Interviewer: The target is tRNA (cytidine(56)-2'-O)-methyltransferase from Haloarcula marismortui: MKDSPQVTVLRLGHRPGRDERMTTHVGLTARALGADKVVLANAARNQADTVIDITDRFGGPFDVASTEEPKRLIRDFEGRVVHLTMYGEPVQEVEADVREANTAEPLLVVVGAEKVPFEVYEHADWNVGVTNQPHSEVASLAVFLDRLFEGRELDREWENPDRVVVPQETGKRVVDPDEE

The starting design is a 94-residue minibinder: GEEEELRKTFKELLAELFKVLRGHGQYEAVREVEEILEKYSSLLTRAGKVFRLMWKVIRENPGNPKLREELKAVLKKFFELINAIEDYEARQAN

Predicted starting complex, target first:
């Protein structure tokens, strides 16, 4: 969020032919729900390009990057690390501490990969569960980000959009930014 | 069979965990683990909830690096057990 320490989302892994929709949705959810940056696996270039295109069309700021060394990125991150996993502490029990830390430090939010190596758990400052039930990493990310930002992300104004969506009773109207 | 071996491993890891917790005066954590065991009967649920609880104990003890190191070592074994239980249960779902 603007005027706050950076929040970066990292998705671990990407299996071509299997993870494409999930990887795209992680990127789009990170953008829409107030994160400043997403880092994807190098193999997810098409998904990264989709998120970049959405940012250009509907506004930013939002950064998209790639990595071949996600464990090194986690280990070397200069800030606090949250790992979203069903085997983590309940989000409602730790969110206030995470929120307080993010007032002073950048945050890395790690999602993805069904078989996460124990090193990721070990390096995280918090291992956080959005329930202890199986569900999607996108749902976990969305709930976590909304709790982190306490809904402020839902009213975010976007910079330099090519298009502005004007809500209507039925359907939508898309206009140039100065025509609203 | 395999289920019995997984349950035996869980009991052994619990004993190791209790030894670490009691050795560092973490008696509230011991009580909370015992409550999990009383409330839940599923092996995966028990192992998962114990695993989750220990991250809280680690986080609450930043000034005790020996406790944190010993807990992480036991937790790595719990992680491997959880993975093994999940694999076993996936094979039974056919």
């Amino acid at each position: 969020m603007k005027d706050s320490p950076q929040v970066t989302v990292l998705r671990l892994g990407h299996r071509p032919g299997r993870d494409e929709r999930m990887t795209t949705h992680v990127g789009l959810t990170a953008r829409a729900l107030g994160a400043d940056k997403v880092v994807l696996a190098n193999a997810a270039r098409n998904q990264a390009d989709t998120v970049i295109d959405i940012t250009d069309r509907f506004g930013g700021p939002f950064d998209v990057a790639s990595t071949e060394e996600p464990k090194r990125l986690i280990r070397d991150f200069e800030g606090r690390v949250v790992h979203l996993t069903m085997y983590g502490e309940p989000v409602q029990e730790v969110e206030a501490d995470v929120r307080e830390a993010n007032t002073a430090e950048p945050l890395l939010v790690v999602v993805g990969a069904e078989k996460v190596p124990f090193e990721v758990y070990e390096h995280a400052d918090w291992n956080v569960g959005v329930t202890n039930q199986p569900h999607s990493e996108v749902a976990s990310l969305a709930v976590f980000l909304d709790r982190l930002f306490e809904g402020r992300e839902l009213d975010r104004e976007w910079e330099n959009p090519d298009r502005v969506v004007v809500p209507q009773e039925t359907g939508k109207r898309v206009v140039d930014p100065d025509e609203e | 069979g395999e289920e019995e071996e997984l349950r035996k491993t869980f009991k052994e890891l619990l004993a190791e965990l209790f030894k670490v917790l009691r050795g560092h005066g973490q008696y509230e954590a011991v009580r909370e683990v015992e409550e999990i065991l009383e409330k839940y009967s599923s092996l995966l649920t028990r192992a998962g909830k114990v695993f989750r609880l220990m991250w809280k104990v680690i986080r609450e003890n930043p000034g005790n690096p020996k406790l944190r190191e010993e807990l992480k070592a036991v937790l790595k074994k719990f992680f491997e057990l959880i993975n093994a239980i999940e694999d076993y249960e996936a094979r039974q779902a056919n």

Where do they meet?

Designer: Binder helices 3 and 4 cover the target's aromatic Tyr87, Phe118 and Tyr121, bordered by its acidic Glu89, Asp97 and Glu122. All structures here are modelled, and their effects on binding are computed, not measured.

Interviewer: What happens to the binder with histidine in place of Arg59 and tyrosine in place of Lys76?

Designer: It is predicted to bind far more weakly. Tyr76 still touches target Phe118, but His59 trades salt bridges with target Glu89 and Asp97 for hydrogen bonds, suggesting that positive charge matters there.

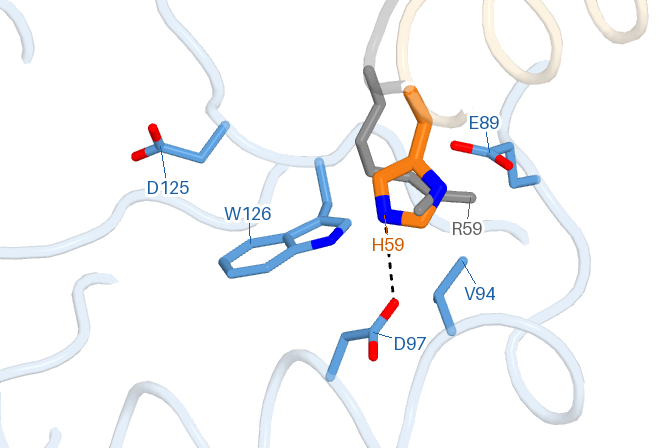
Histidine (orange) in place of Arg59 (gray), with target residues including Glu89 and Asp97 in blue. Dashes in these pictures mark polar contacts in a single prediction; only those that persist from model to model count as bonds in the text.

Interviewer: And tyrosine in place of Arg59, aspartate in place of Asn83 and valine in place of Glu86?

Designer: That variant is far inferior by the score. No reliable pose emerges, so lost Arg59 salt bridges and Glu86's lost hydrogen bond to target Tyr87 are only suspects.

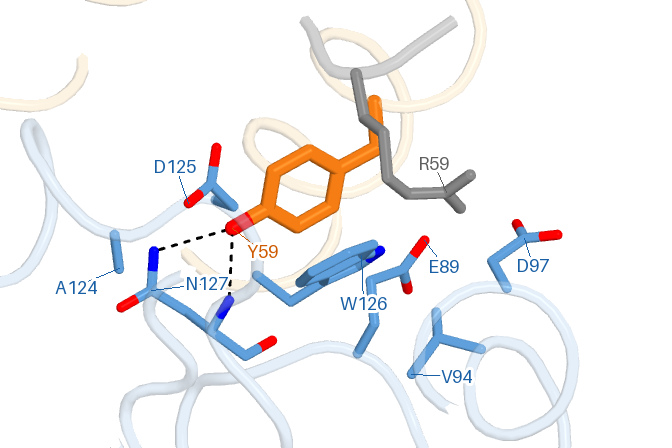
Tyrosine in place of Arg59, near target Glu89 and Asp97.

Interviewer: What about alanine in place of Arg52, phenylalanine in place of Trp55 and histidine in place of Phe79?

Designer: The modelled interface improves, making this the best design so far. His79 keeps the old ring's packing and adds a hydrogen bond to the target's Val116 backbone. The smaller Ala52 still touches target Gly88, and Phe55 meets target Phe118 and Tyr121. No substitution can take sole credit.

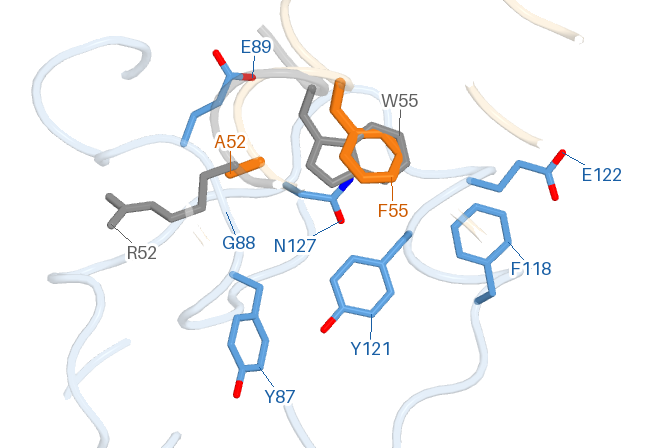
Alanine and phenylalanine in place of Arg52 and Trp55, near target Gly88 and Tyr121.

Interviewer: From there, asparagine in place of Phe55 and tyrosine in place of Lys76?

Designer: They are expected to reduce affinity greatly. Small, polar Asn55 loses target Phe118 and Tyr121, probably leaving their rings poorly covered, and binder Lys72 loses target Glu122.

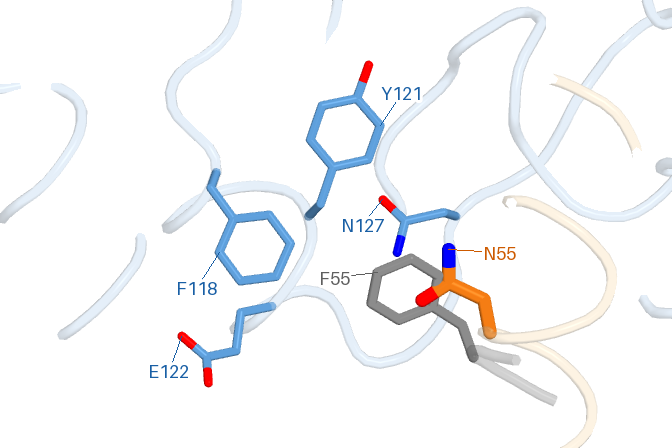
Asparagine in place of Phe55, near target Phe118 and Tyr121.

Interviewer: Histidine in place of Leu44, with arginine in place of Lys76?

Designer: This variant is predicted to bind more tightly and becomes the best design so far. Both positions keep their packing and gain a polar partner: His44 hydrogen-bonds to target Tyr87, which leucine cannot do, and Arg76 forms a salt bridge with target Glu122.

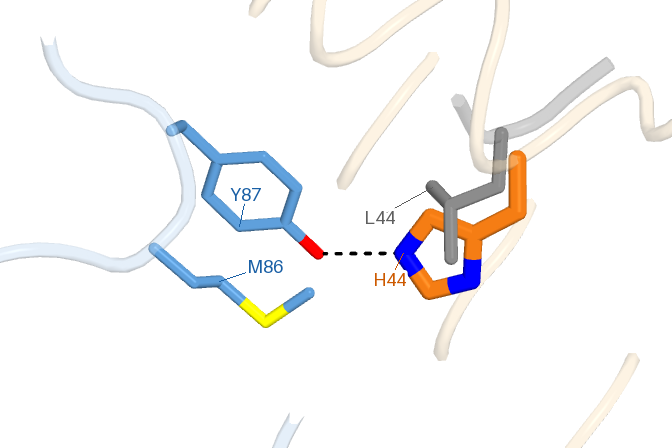
Histidine in place of Leu44, near target Met86 and Tyr87.

Interviewer: Serine in place of Phe51, arginine in place of Lys72 and tryptophan in place of Ile82?

Designer: The modelled interface deteriorates sharply. Ser51 cannot reach target Phe118 and Tyr121, and Arg72 loses the bridge to target Glu122. Trp82's added packing apparently cannot compensate.

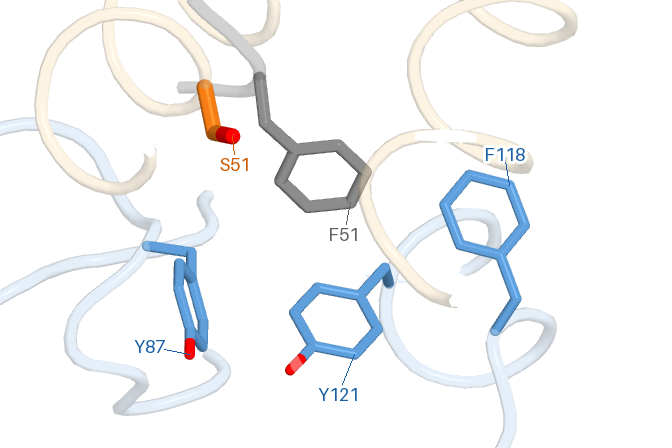
Serine in place of Phe51, near target Tyr87, Phe118 and Tyr121.

Interviewer: How about lysine in place of Ala52, leucine in place of Phe55 and tyrosine in place of Arg59?

Designer: That combination is predicted to be very harmful. Neutral Tyr59 gains packing but cannot form a salt bridge with target Glu89, and binder His44 lets go of target Tyr87. Both losses may contribute.

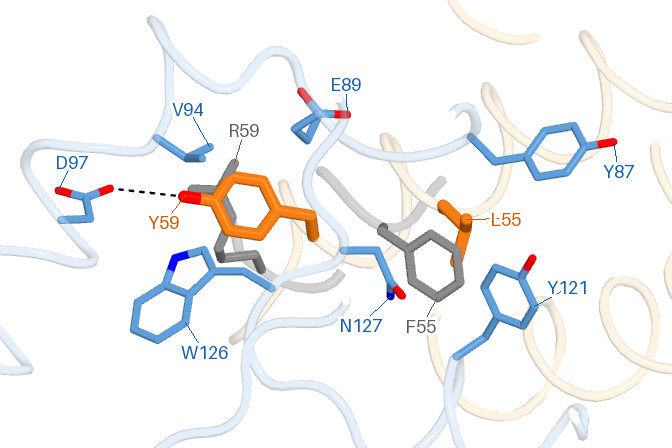
Tyrosine and leucine in place of Arg59 and Phe55, near target Glu89 and Tyr121.

Interviewer: Arginine in place of Lys11 and aspartate in place of Glu80?

Designer: They are predicted to be harmless, but bring no gain and are not kept. Both preserve charge, and neither position steadily touches the target.

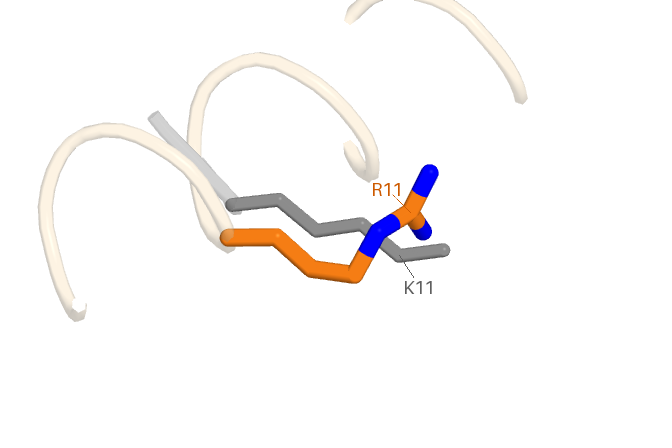
Arginine in place of Lys11, with no target residue nearby.

Interviewer: Alanine in place of Thr45 and methionine in place of Phe55?

Designer: The variant is inferior by the score. The contacts do not explain why: Met55 still meets target Tyr121, and position 45 has no steady partner before or after.

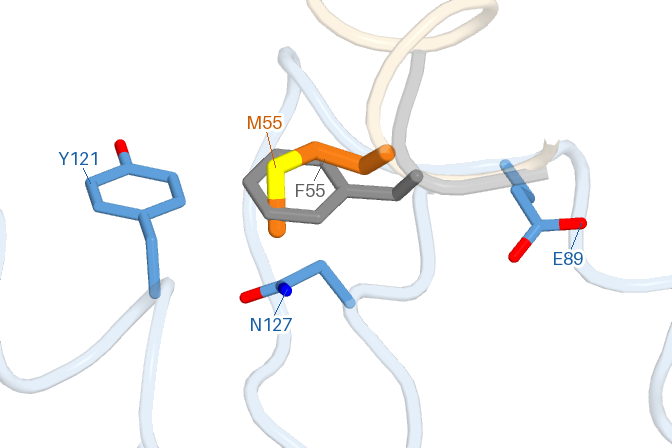
Methionine in place of Phe55, near target Glu89, Tyr121 and Asn127.

Interviewer: What if methionine in place of Phe55 comes with leucine in place of the binder's Glu89?

Designer: Predicted binding is about unchanged, and neither is kept. Met55 lies against target Tyr121 and Asn127, while Leu89 makes no lasting contact. Another sizeable hydrophobic side chain can apparently serve at 55.

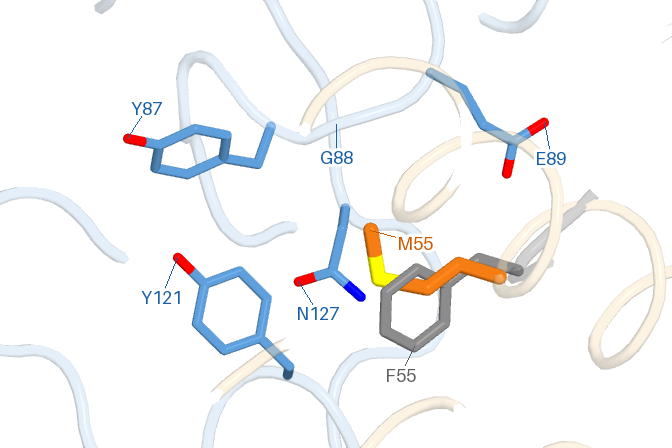
Methionine in place of Phe55, near target Tyr87, Tyr121 and Asn127.

Interviewer: Serine in place of Gly1, arginine in place of Ala52 and tryptophan in place of Phe55?

Designer: These are expected to reduce affinity. Ser1 is off the interface. The larger side chains gain contacts, but binder His44 loses packing against target Tyr87, and binder Lys72 loses target Glu122. Extra bulk may shift how the helices sit.

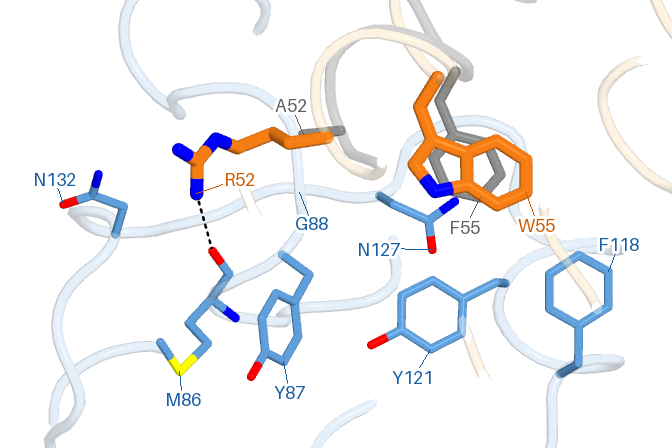
Arginine and tryptophan in place of Ala52 and Phe55, near target Met86, Gly88 and Phe118.

Interviewer: Isoleucine in place of Arg76 and aspartate in place of His79?

Designer: Much weaker binding is predicted. Ile76 gives up the bridge to target Glu122, while Asp79 loses the hydrogen bond to target Val116 and packing against target Pro117 and Tyr121. A carboxylate probably suits this largely nonpolar patch poorly.

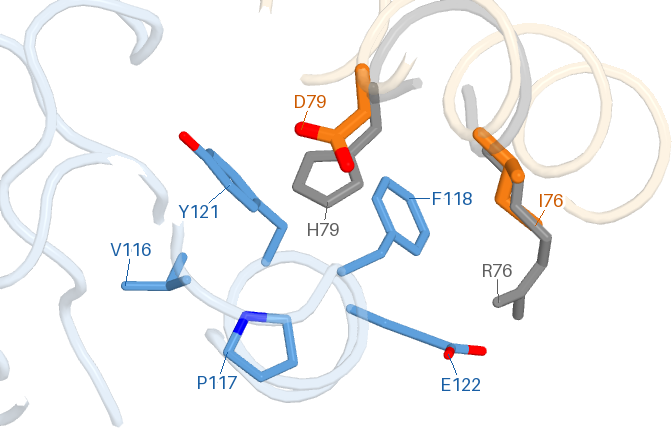
Aspartate and isoleucine in place of His79 and Arg76, near target Val116, Phe118 and Glu122.

Interviewer: Glutamate in place of Arg7 and tyrosine in place of Phe51?

Designer: The variant is about level by the score and is set aside. Position 7 has no steady contact, and Tyr51 loses target Tyr87 but still covers target Phe118 and Tyr121, so either ring seems acceptable.

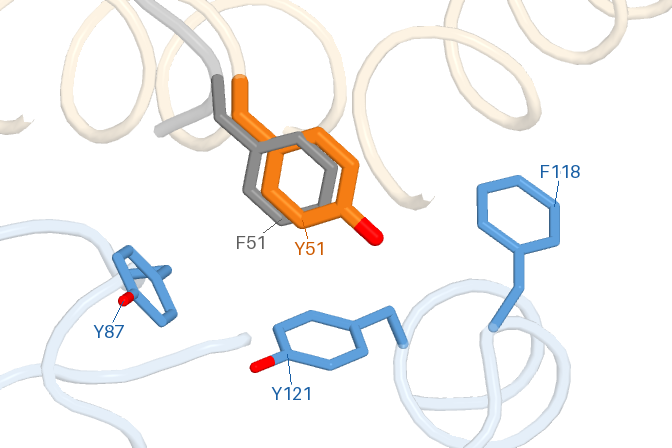
Tyrosine in place of Phe51, near target Tyr87, Phe118 and Tyr121.

Interviewer: Glutamine in place of Lys49 and isoleucine in place of Lys72?

Designer: The modelled interface holds about steady, and neither is adopted. Position 49 only grazes target Asn132 either way. Ile72 exchanges the bridge to target Glu122 for packing against target Phe118, perhaps an even trade.

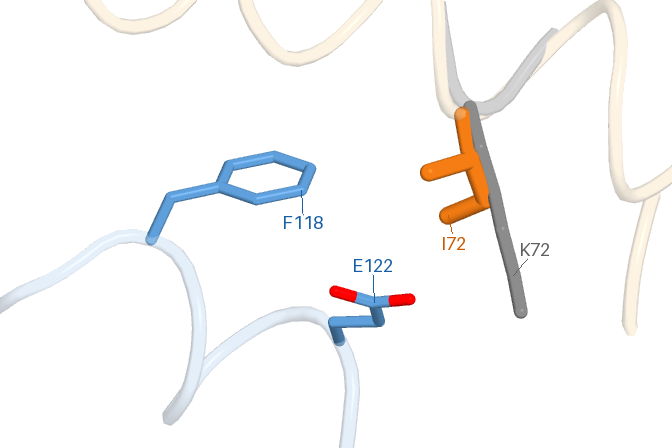
Isoleucine in place of Lys72, near target Phe118 and Glu122.

Interviewer: Asparagine in place of Lys56, tryptophan in place of Arg59 and valine in place of His79?

Designer: Together they are predicted to be highly harmful. The pose is too uncertain to read, though these side chains could not preserve Arg59's salt bridge to target Glu89 or His79's hydrogen bond to target Val116.

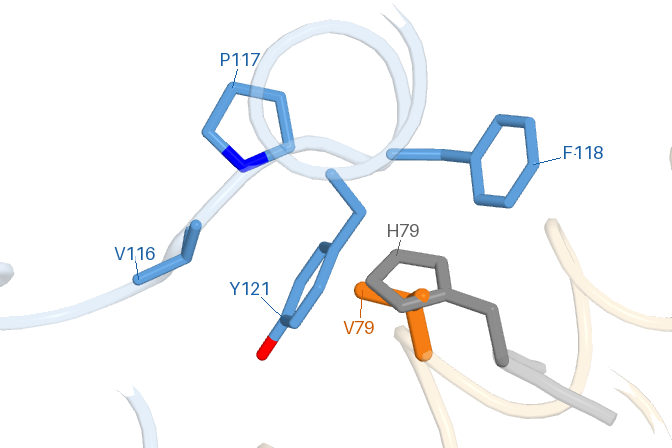
Valine in place of His79, near target Val116 and Phe118.

Interviewer: Asparagine in place of His79 and tyrosine in place of Ile82?

Designer: By the score, this is far inferior. Without a dependable pose, I can only suggest that asparagine lacks histidine's ring packing, or that the larger Tyr82 crowds target Tyr87.

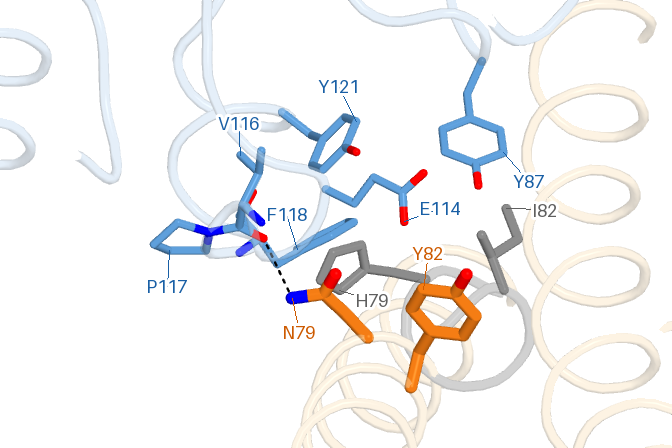
Asparagine and tyrosine in place of His79 and Ile82, near target Tyr87 and Phe118.

Interviewer: Glutamate in place of Tyr27, arginine in place of Glu34 and methionine in place of Phe55?

Designer: Expected affinity hardly changes, and none is kept. Positions 27 and 34, on helix 2, lack steady contacts, while position 55 swaps target Tyr121 for target Asn127. Both bridges to target Glu122 disappear, so they may be dispensable.

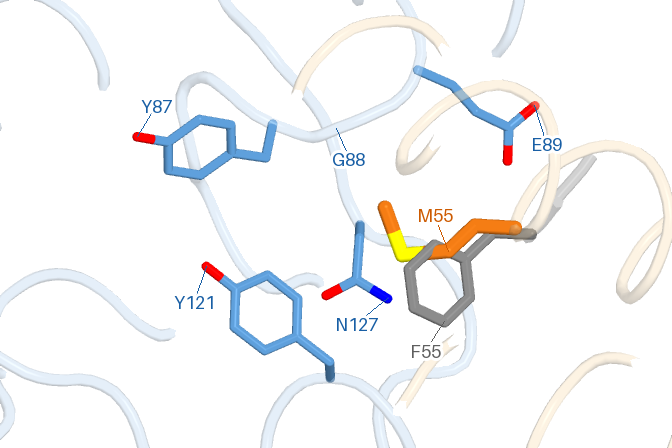
Methionine in place of Phe55, near target Tyr121 and Asn127.

Interviewer: Leucine in place of both Glu60 and Lys72?

Designer: The pair is predicted to be slightly helpful and is kept. Leu72 gives up a salt bridge but reaches target Phe118, a plausible hydrophobic match, and binder Arg68 hydrogen-bonds to the target's Glu122 backbone. Leu60 has no steady contact. Isoleucine at 72 makes the same contacts, so the small advantage is unexplained.

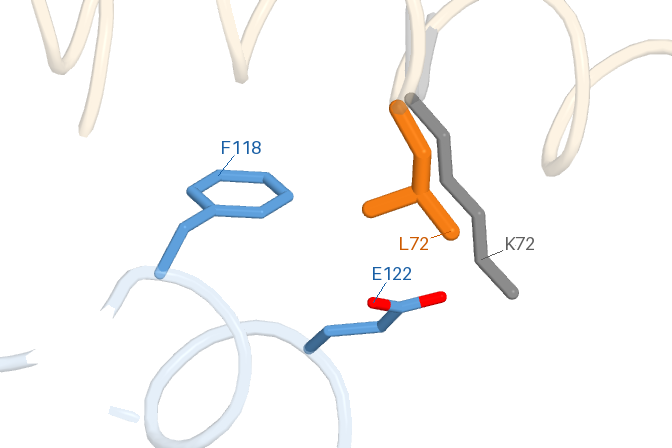
Leucine in place of Lys72, near target Phe118 and Glu122.

Interviewer: Which design is best overall?

Designer: That last variant, far superior to the start by the score and confidently modelled. It carries His44, Ala52, Phe55, Leu60, Leu72, Arg76 and His79: GEEEELRKTFKELLAELFKVLRGHGQYEAVREVEEILEKYSSLHTRAGKVFALMFKVIRLNPGNPKLREELLAVLRKFHELINAIEDYEARQAN

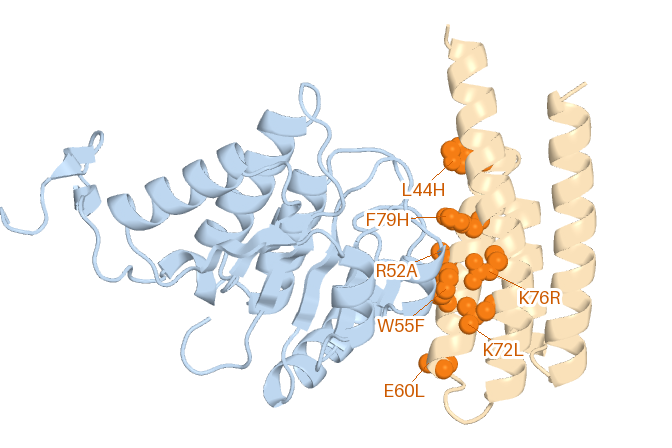
The final complex, with the target pale blue, the binder pale orange and substituted side chains as orange spheres.

Interviewer: What does this target want from a binder?

Designer: The predictions favor covering the target's Tyr87, Phe118 and Tyr121 with an aromatic ring at binder position 51, phenylalanine or possibly methionine at 55, and aliphatic side chains at 72, 75 and 82, with small Ala52 alongside. They favor histidines that both pack and hydrogen-bond at 44 and 79, and arginines at 59 and 76 facing the acidic border. Binder Glu86 and Asp87 retain polar links to target Tyr87 and Lys115.

Because the substitutions come in groups, each preference is an inference. With that caution, the predictions argue against small polar residues at 51 or 55, added bulk at 52 and 55 together, and giving up the binder's Arg59 or His79.